# Antibody variants against a bacterial DUF2922 domain-containing protein

The target was a DUF2922 domain-containing protein from bacteria: MGERRFFKVLVYEGGEEPKVEVTVPLKLAKWALKILPVVKGEVEKHADLDFESLKELLEEGFNELEELEPLDLVKVNDGDTRVRIAIE

The starting Fv, with heavy (HC) and light (LC) chains each numbered sequentially: VH: QVQLQESGPGLVAPSQSLSITCTVSGFSLTYFSVNWVRQPPGKGLEWLGMIDTKGRTGYNSALKSRLSISKDNSKSQVFLKMNSLHTDDTARYYCARLVFFAFDYWGQGTTLTVSS VL: DIVLTQSPASLSASVGETVTITCRASGNVGKHFAWYQQKQGKSPQLLVYYAKFLFDGVPSRFSGSGSGTQYSLKINSLQPEDFGSYYCQHSTGTPSTFGGGTKLEIK

Folding the sequences together gives this model.
Amino acid sequence: MGERRFFKVLVYEGGEEPKVEVTVPLKLAKWALKILPVVKGEVEKHADLDFESLKELLEEGFNELEELEPLDLVKVNDGDTRVRIAIE
Amino acid sequence: QVQLQESGPGLVAPSQSLSITCTVSGFSLTYFSVNWVRQPPGKGLEWLGMIDTKGRTGYNSALKSRLSISKDNSKSQVFLKMNSLHTDDTARYYCARLVFFAFDYWGQGTTLTVSS
Amino acid sequence: DIVLTQSPASLSASVGETVTITCRASGNVGKHFAWYQQKQGKSPQLLVYYAKFLFDGVPSRFSGSGSGTQYSLKINSLQPEDFGSYYCQHSTGTPSTFGGGTKLEIK
Repeated sequence: MGERRFFKVLVYEGGEEPKVEVTVPLKLAKWALKILPVVKGEVEKHADLDFESLKELLEEGFNELEELEPLDLVKVNDGDTRVRIAIE
Repeated sequence: QVQLQESGPGLVAPSQSLSITCTVSGFSLTYFSVNWVRQPPGKGLEWLGMIDTKGRTGYNSALKSRLSISKDNSKSQVFLKMNSLHTDDTARYYCARLVFFAFDYWGQGTTLTVSS
Repeated sequence: DIVLTQSPASLSASVGETVTITCRASGNVGKHFAWYQQKQGKSPQLLVYYAKFLFDGVPSRFSGSGSGTQYSLKINSLQPEDFGSYYCQHSTGTPSTFGGGTKLEIK
């Protein structure tokens, strides 16, 4: 059975429901990072994350992404804030 | 589960040739490159070479004349061959998967002893 | 070929201390840079890839930094299980090379 693969960005602030939830098809992940300024701003409020390096990694490693097993690229736990950026 | 497993002869006489097989599972050699690394007893890691998704190879410059890497995608196997063995080639030999320009999974390694 | 000069070659530290291992490249390797931990008798395990991203399952007390020709691995609040050897590595084209290693001993 063919399974759809996803790139996810999840930001939680003190609850079970994410404040930010972005899910895109995996083949679009590097393009989505170019157009998600709201996600970048919200994540950077709570974590020192190098979005430019993450974008570069996804661009350079793009051909590997679709065949990788599920992987958490970023996990941050900082007080009430949780950030998860993952390939599913 | 991603796994890599090396198998080789264990003990070989000087001047003979080494042949080690890396068998992989949980991923396809058509989508991931595999690298070979060795470690002499009590010493550091030494990169030997690689084979990419299209079968292109690269080798350690000092060992290039003695090394050959090939693969069979359908058998999920990568092969390392080294000619003209010396006692200095005694080491543990590993294969590893390349992802994001790093080696994320390694086999357990197989020990080669070169002794007369 | 790019040579990686890793220092120190050996290091002793107490549980709870912070340690830093450094690696200098003879040429620009950009972000194609990784760190590995190897416990005695075991295969190397990836800690850091792309210069600064922690591999899945690696404790947050580990951090990588650097770019160009200078790179560091920092271990905060050293734990007994952190004993072992550490290697830097670049994969900017071929050949790839490793640093000479750092043996970390817990006092």

Every structure and binding effect described here was predicted by computation, and none was measured.

1. HC Tyr31Asn gave a predicted gain over the starting design. In CDR-H1, the tyrosine had only rested against Glu67 of the target. Asparagine kept that contact and added a hydrogen bond, which suggested that a short polar side chain was better placed to engage the carboxylate. This variant became the parent, the best design so far and the basis for the next swap.

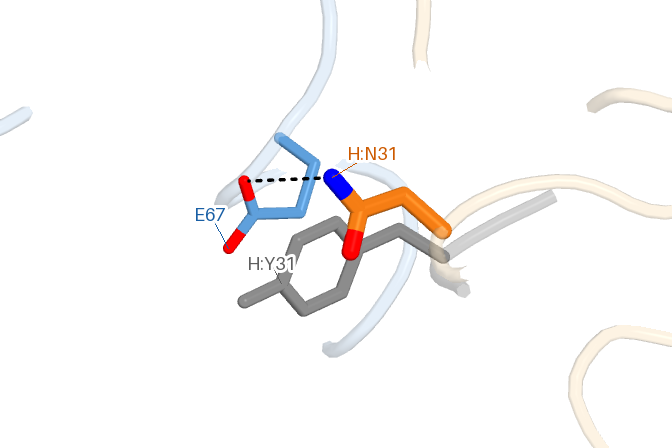
HC Tyr31Asn beside target Glu67, with the old side chain gray, the new one orange and target residues blue. Dashes in these pictures mark polar contacts in a single prediction; the text counts only contacts that most of the models share.

2. HC Arg97Ile brought a large predicted loss. The CDR-H3 arginine had formed a salt bridge with Glu69 in a target loop, an interaction that isoleucine cannot make. The variant could not be placed on the target with confidence, so the lost charge pair was a likely but unconfirmed cause. Arg97 stayed.

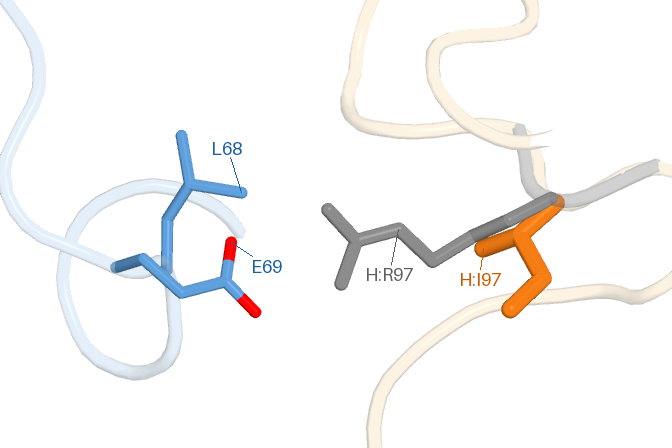
HC Arg97Ile overlaid on the parent's pose, with target Leu68 and Glu69.

3. HC Leu98Gln was predicted to be harmless, though no improvement. Leucine and glutamine alike only grazed target Glu64, so the polarity of this CDR-H3 side chain seemed to matter little. The parent was kept.

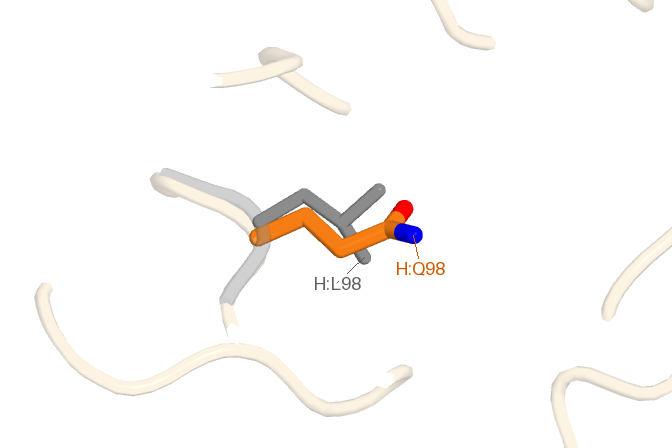
HC Leu98Gln, with no target residue near enough to be drawn.

4. With LC Tyr50Gln, predicted affinity was far lower. The CDR-L2 tyrosine had lain against Glu56, Leu57 and Glu60 on a target helix, hydrogen bonding to the Glu56 backbone and to Glu60. No reliable binding geometry emerged for the variant. Glutamine can also form hydrogen bonds, but presumably could not replace a rigid ring that combined them with broad packing. The swap was dropped.

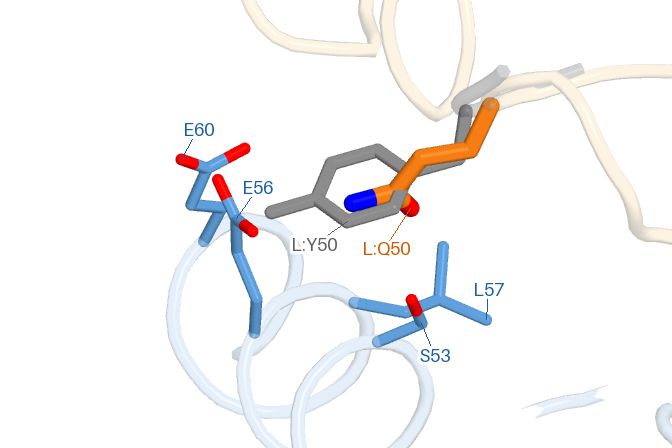
LC Tyr50Gln with target Ser53, Glu56, Leu57 and Glu60.

5. HC Phe32Ser ranked far worse than the parent. The CDR-H1 phenylalanine had covered target Glu64, Glu67 and Leu68, whereas serine hardly reached Leu68. A new contact between LC Tyr49 and target Leu57 did not compensate. The ring probably mattered because it buried both the leucine and the nonpolar stems of the glutamates, and it was retained.

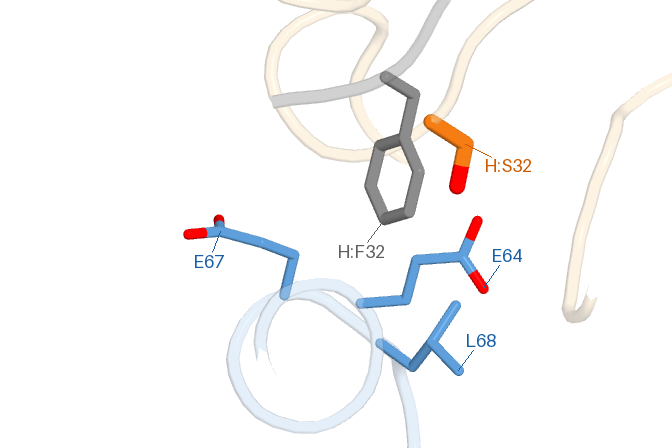
HC Phe32Ser with target Glu64, Glu67 and Leu68.

6. LC Phe53Ile was predicted to be harmful. In CDR-L2, phenylalanine had spanned target Ser53, Leu54 and Leu57, but isoleucine reached only Leu57. LC Tyr49 gained contact with that leucine, while LC Tyr50 and Lys52 lost their packing on target Glu60 and Asp50, respectively. HC Asp104 also came near the like-charged target Glu69. Hydrophobicity without the ring's breadth appeared insufficient, and the parent stood.

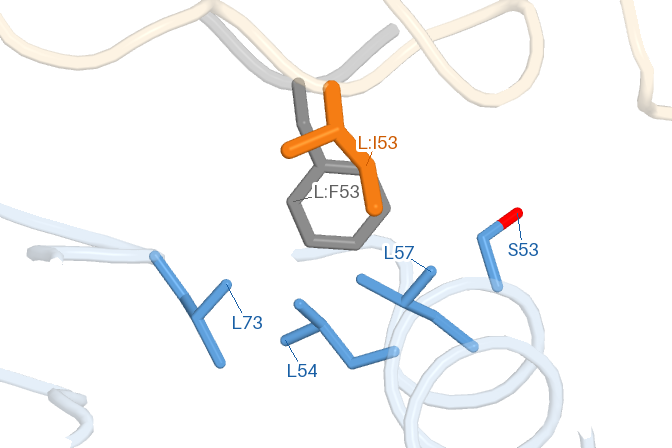
LC Phe53Ile with target Ser53, Leu54, Leu57 and Leu73.

7. For HC Phe32Tyr, the result was a large predicted loss. The swap added only a hydroxyl to the ring that had packed on target Glu64, Glu67 and Leu68, yet the modelled complex became uncertain. The hydroxyl may have been hard to accommodate, although no dependable contacts were available to show this. Phe32 remained, having outranked both a smaller and a slightly larger polar replacement.

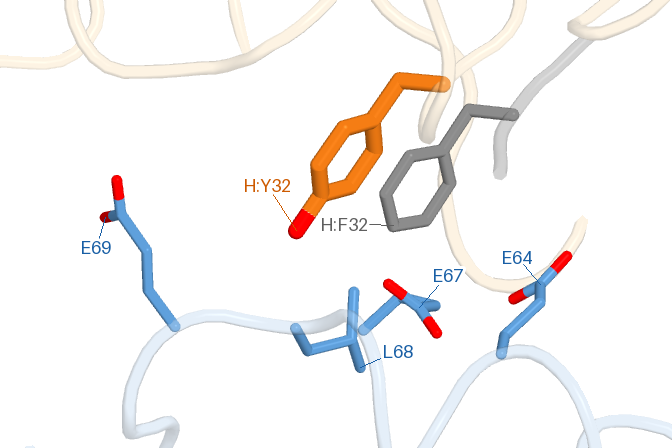
HC Phe32Tyr with target Glu64, Glu67, Leu68 and Glu69.

8. HC Leu98Thr left predicted affinity about the same. Threonine, like leucine and glutamine before it, made only marginal contact with target Glu64. The position seemed to contribute little to recognition, and leucine was left in place.

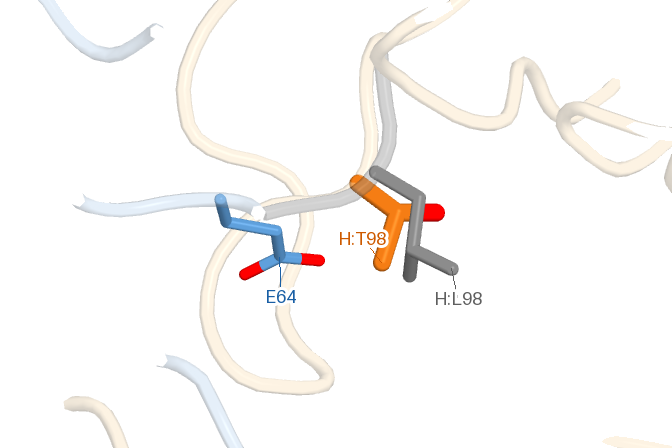
HC Leu98Thr near target Glu64.

9. HC Phe100Leu ranked higher than the parent. The CDR-H3 phenylalanine had touched target Leu57, Gly61, Glu64, Leu65, Leu68 and Leu71. Leucine retained only the packing on Leu57 and Leu65, along with the backbone hydrogen bond to Glu64, while the framework residue LC Tyr49 gained contact with Leu57. The shorter contact list did not itself explain the result, but a smaller aliphatic group may have settled more easily into this leucine-rich patch. The swap was carried forward.

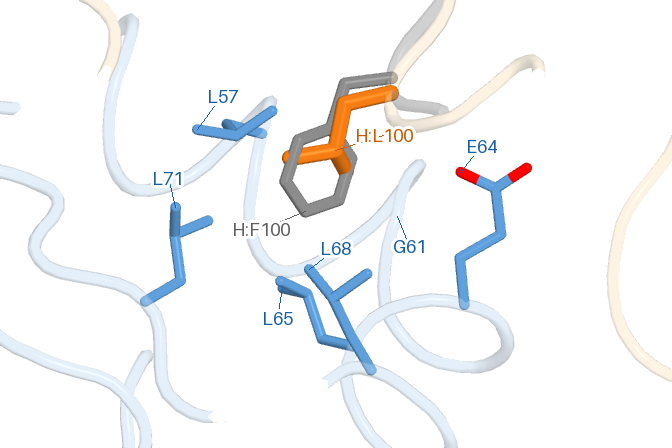
HC Phe100Leu among target Leu57, Gly61, Glu64, Leu65, Leu68 and Leu71.

10. HC Asp104Phe was predicted to be helpful. The CDR-H3 aspartate had sat close to target Glu69, placing like charges together. Phenylalanine removed that pairing and packed on Leu71 in a target strand, although HC Val2 lost contact with target Glu69 and HC Leu100 with target Leu65. Relief of repulsion and new hydrophobic burial could both have contributed, and this variant could not separate them. It became the new parent.

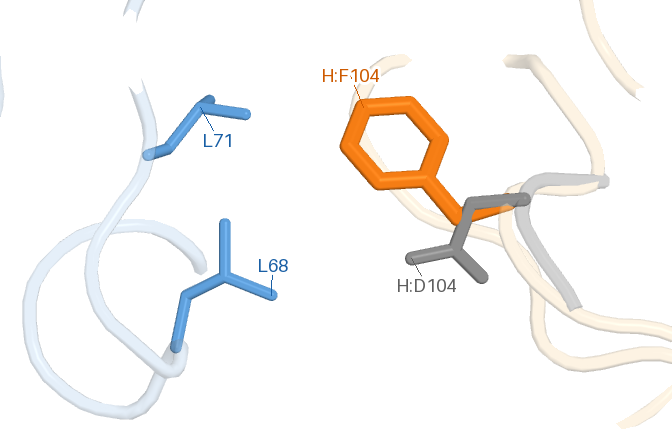
HC Asp104Phe with target Leu68 and Leu71.

11. Predicted affinity fell sharply with HC Leu100Tyr. Tyrosine kept the contact with target Leu57, extended to Leu68, Leu71 and Ile87, and hydrogen bonded to the Glu69 backbone, but the backbone hydrogen bond to Glu64 disappeared. Elsewhere, HC Tyr105 bonded to target Glu69, LC His32 packed on target Glu60, and LC Lys31 lost its packing on target Ser53. A bulky ring with a polar tip probably suited this hydrophobic site poorly and shifted the loop, despite its wider reach. Leu100 was kept.

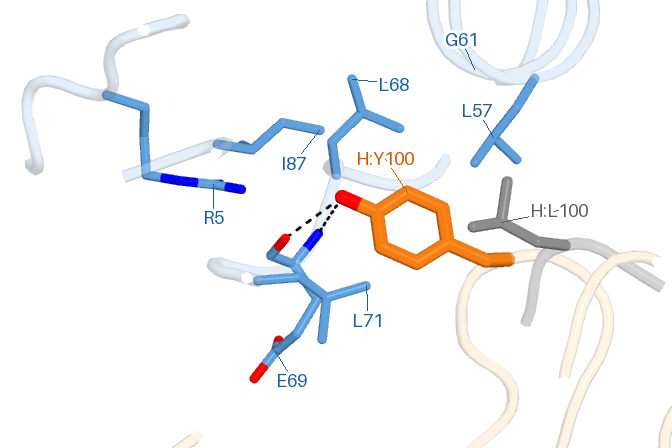
HC Leu100Tyr with target Arg5, Leu57, Gly61, Leu68, Glu69, Leu71 and Ile87.

12. HC Asn31Ser ranked about level with the parent. Serine preserved both the hydrogen bond and the packing with target Glu67, supporting the inference that a small hydrogen-bond donor was what suited this position. Asparagine stayed.

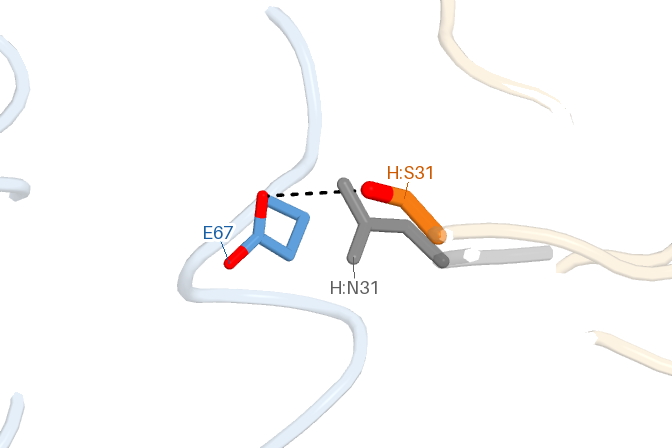
HC Asn31Ser beside target Glu67.

13. LC Leu54Lys produced neither a clear predicted gain nor a loss. The CDR-L2 leucine had brushed target Asp72 and Leu73, and lysine only brushed Asp72, forming no salt bridge. LC Lys52 traded packing on target Asp50 for Leu49, which LC Phe53 also reached, and LC His32 packed on target Glu60. A positive charge at the rim apparently offered little without a close partner, and the swap was not adopted.

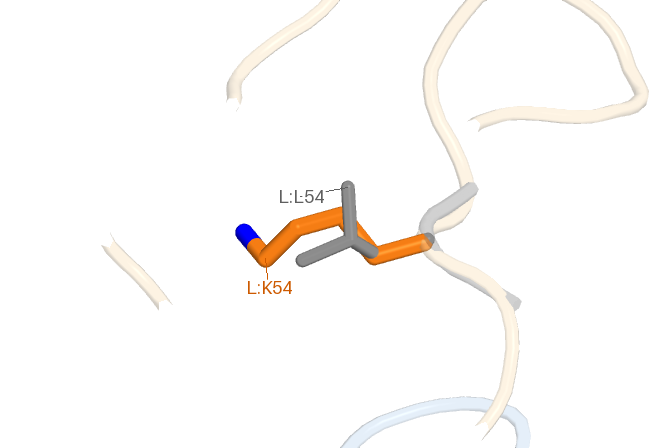
LC Leu54Lys, with no target residue within drawing range.

14. HC Val99Ala was predicted to be neutral. The CDR-H3 valine had packed on target Leu68, while alanine only skimmed Leu68 and Glu64. HC Leu100 gained contact with target Gly61 and Leu65, and LC Lys31 and Tyr49 lost their packing on target Ser53 and Leu57, respectively. Either the valine contact was minor or these adjustments offset its loss. The parent was unchanged.

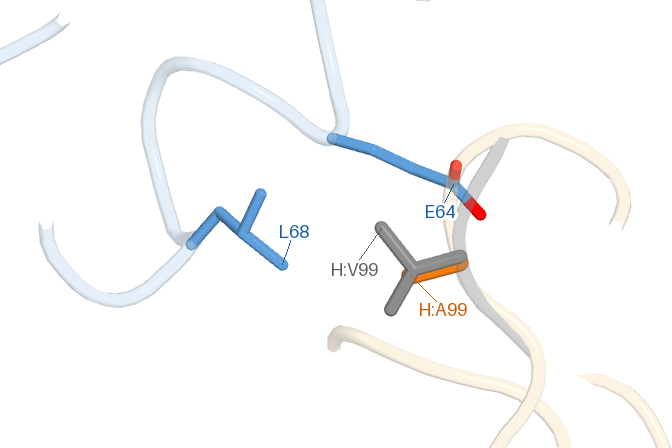
HC Val99Ala with target Glu64 and Leu68.

15. LC Phe53Ala ranked lower. Alanine gave up the ring's contacts with target Ser53, Leu54 and Leu57 and touched Leu49 instead. LC Tyr50 gained a hydrogen bond to the target Leu57 backbone, but LC Tyr49, Tyr50 and Lys52 lost packing on target Leu57, Glu60 and Asp50, respectively. As with isoleucine, the result suggested that the ring both covered the helix and steadied its neighbors. Phe53 was retained.

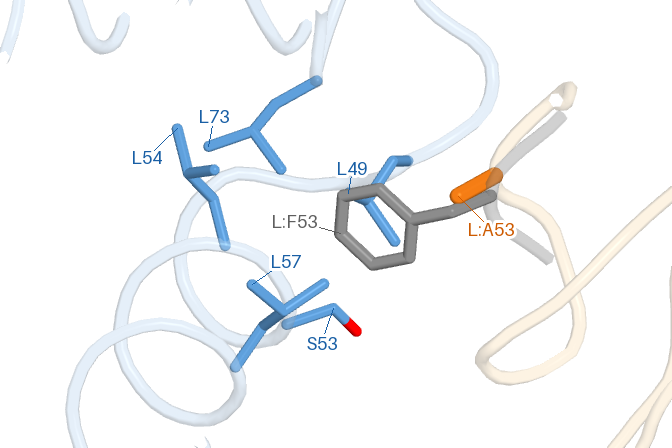
LC Phe53Ala with target Leu49, Ser53, Leu54, Leu57 and Leu73.

16. HC Val99Tyr led to a predicted loss. Where valine had packed on target Leu68 alone, tyrosine also reached Glu64 and Glu69 and hydrogen bonded to their backbones. Its neighbors rearranged: HC Asn31 lost its hydrogen bond and packing with target Glu67 and moved onto Leu68, HC Phe32 exchanged target Glu64 for Glu69, and HC Leu100 picked up Glu64. Since alanine had been tolerated, the likely problem was bulk that displaced CDR-H1. Valine stayed.

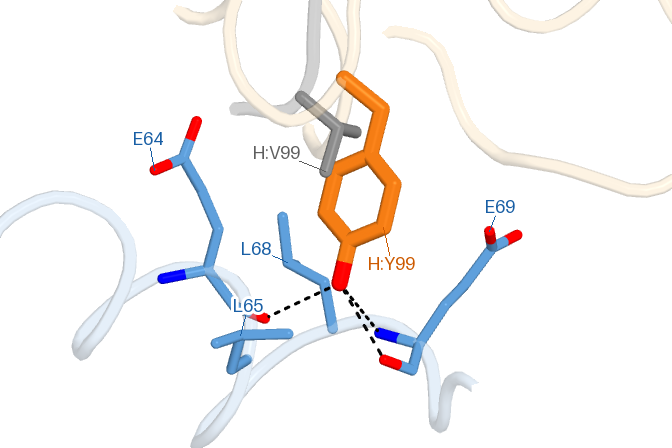
HC Val99Tyr with target Glu64, Leu65, Leu68 and Glu69.

The best design was variant 10, which combined HC Tyr31Asn, Phe100Leu and Asp104Phe. It ranked far better than the starting design, and its interface was predicted with confidence.

Its sequence was: VH: QVQLQESGPGLVAPSQSLSITCTVSGFSLTNFSVNWVRQPPGKGLEWLGMIDTKGRTGYNSALKSRLSISKDNSKSQVFLKMNSLHTDDTARYYCARLVLFAFFYWGQGTTLTVSS VL: DIVLTQSPASLSASVGETVTITCRASGNVGKHFAWYQQKQGKSPQLLVYYAKFLFDGVPSRFSGSGSGTQYSLKINSLQPEDFGSYYCQHSTGTPSTFGGGTKLEIK

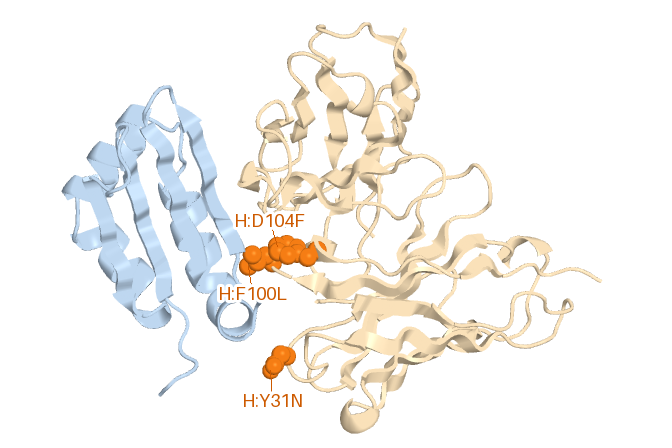
The final complex, with the target pale blue, the binder pale orange and side chains that differ from the start as orange spheres.

The predictions favored a binder that covered the target's leucines with well-fitted nonpolar groups and met the surrounding carboxylates with hydrogen-bond donors or positive charges. The positions least tolerant of the replacements tried were HC Phe32, over target Glu64, Glu67 and Leu68; HC Arg97, paired with target Glu69; and LC Tyr50, on target Glu56, Leu57 and Glu60. LC Phe53 was also preferred to smaller hydrophobic residues over target Leu54 and Leu57.

The preferred additions were a small polar residue at HC 31 for target Glu67, leucine rather than a ring at HC 100 against target Leu57, and phenylalanine rather than aspartate at HC 104 beside target Leu71. HC 98 and LC 54 tolerated the swaps tried, and HC 99 was best kept small. The modelled salt bridges from LC Lys31, Lys52 and Asp56 to target Glu56, Asp50 and Lys75, respectively, were never tested directly.

The predictions argued against shrinking the key rings, removing the arginine, placing an acid near target Glu69, or putting tyrosine at HC 32, 99 or 100. Additional contacts brought no predicted benefit when they came at the expense of established hydrogen bonds.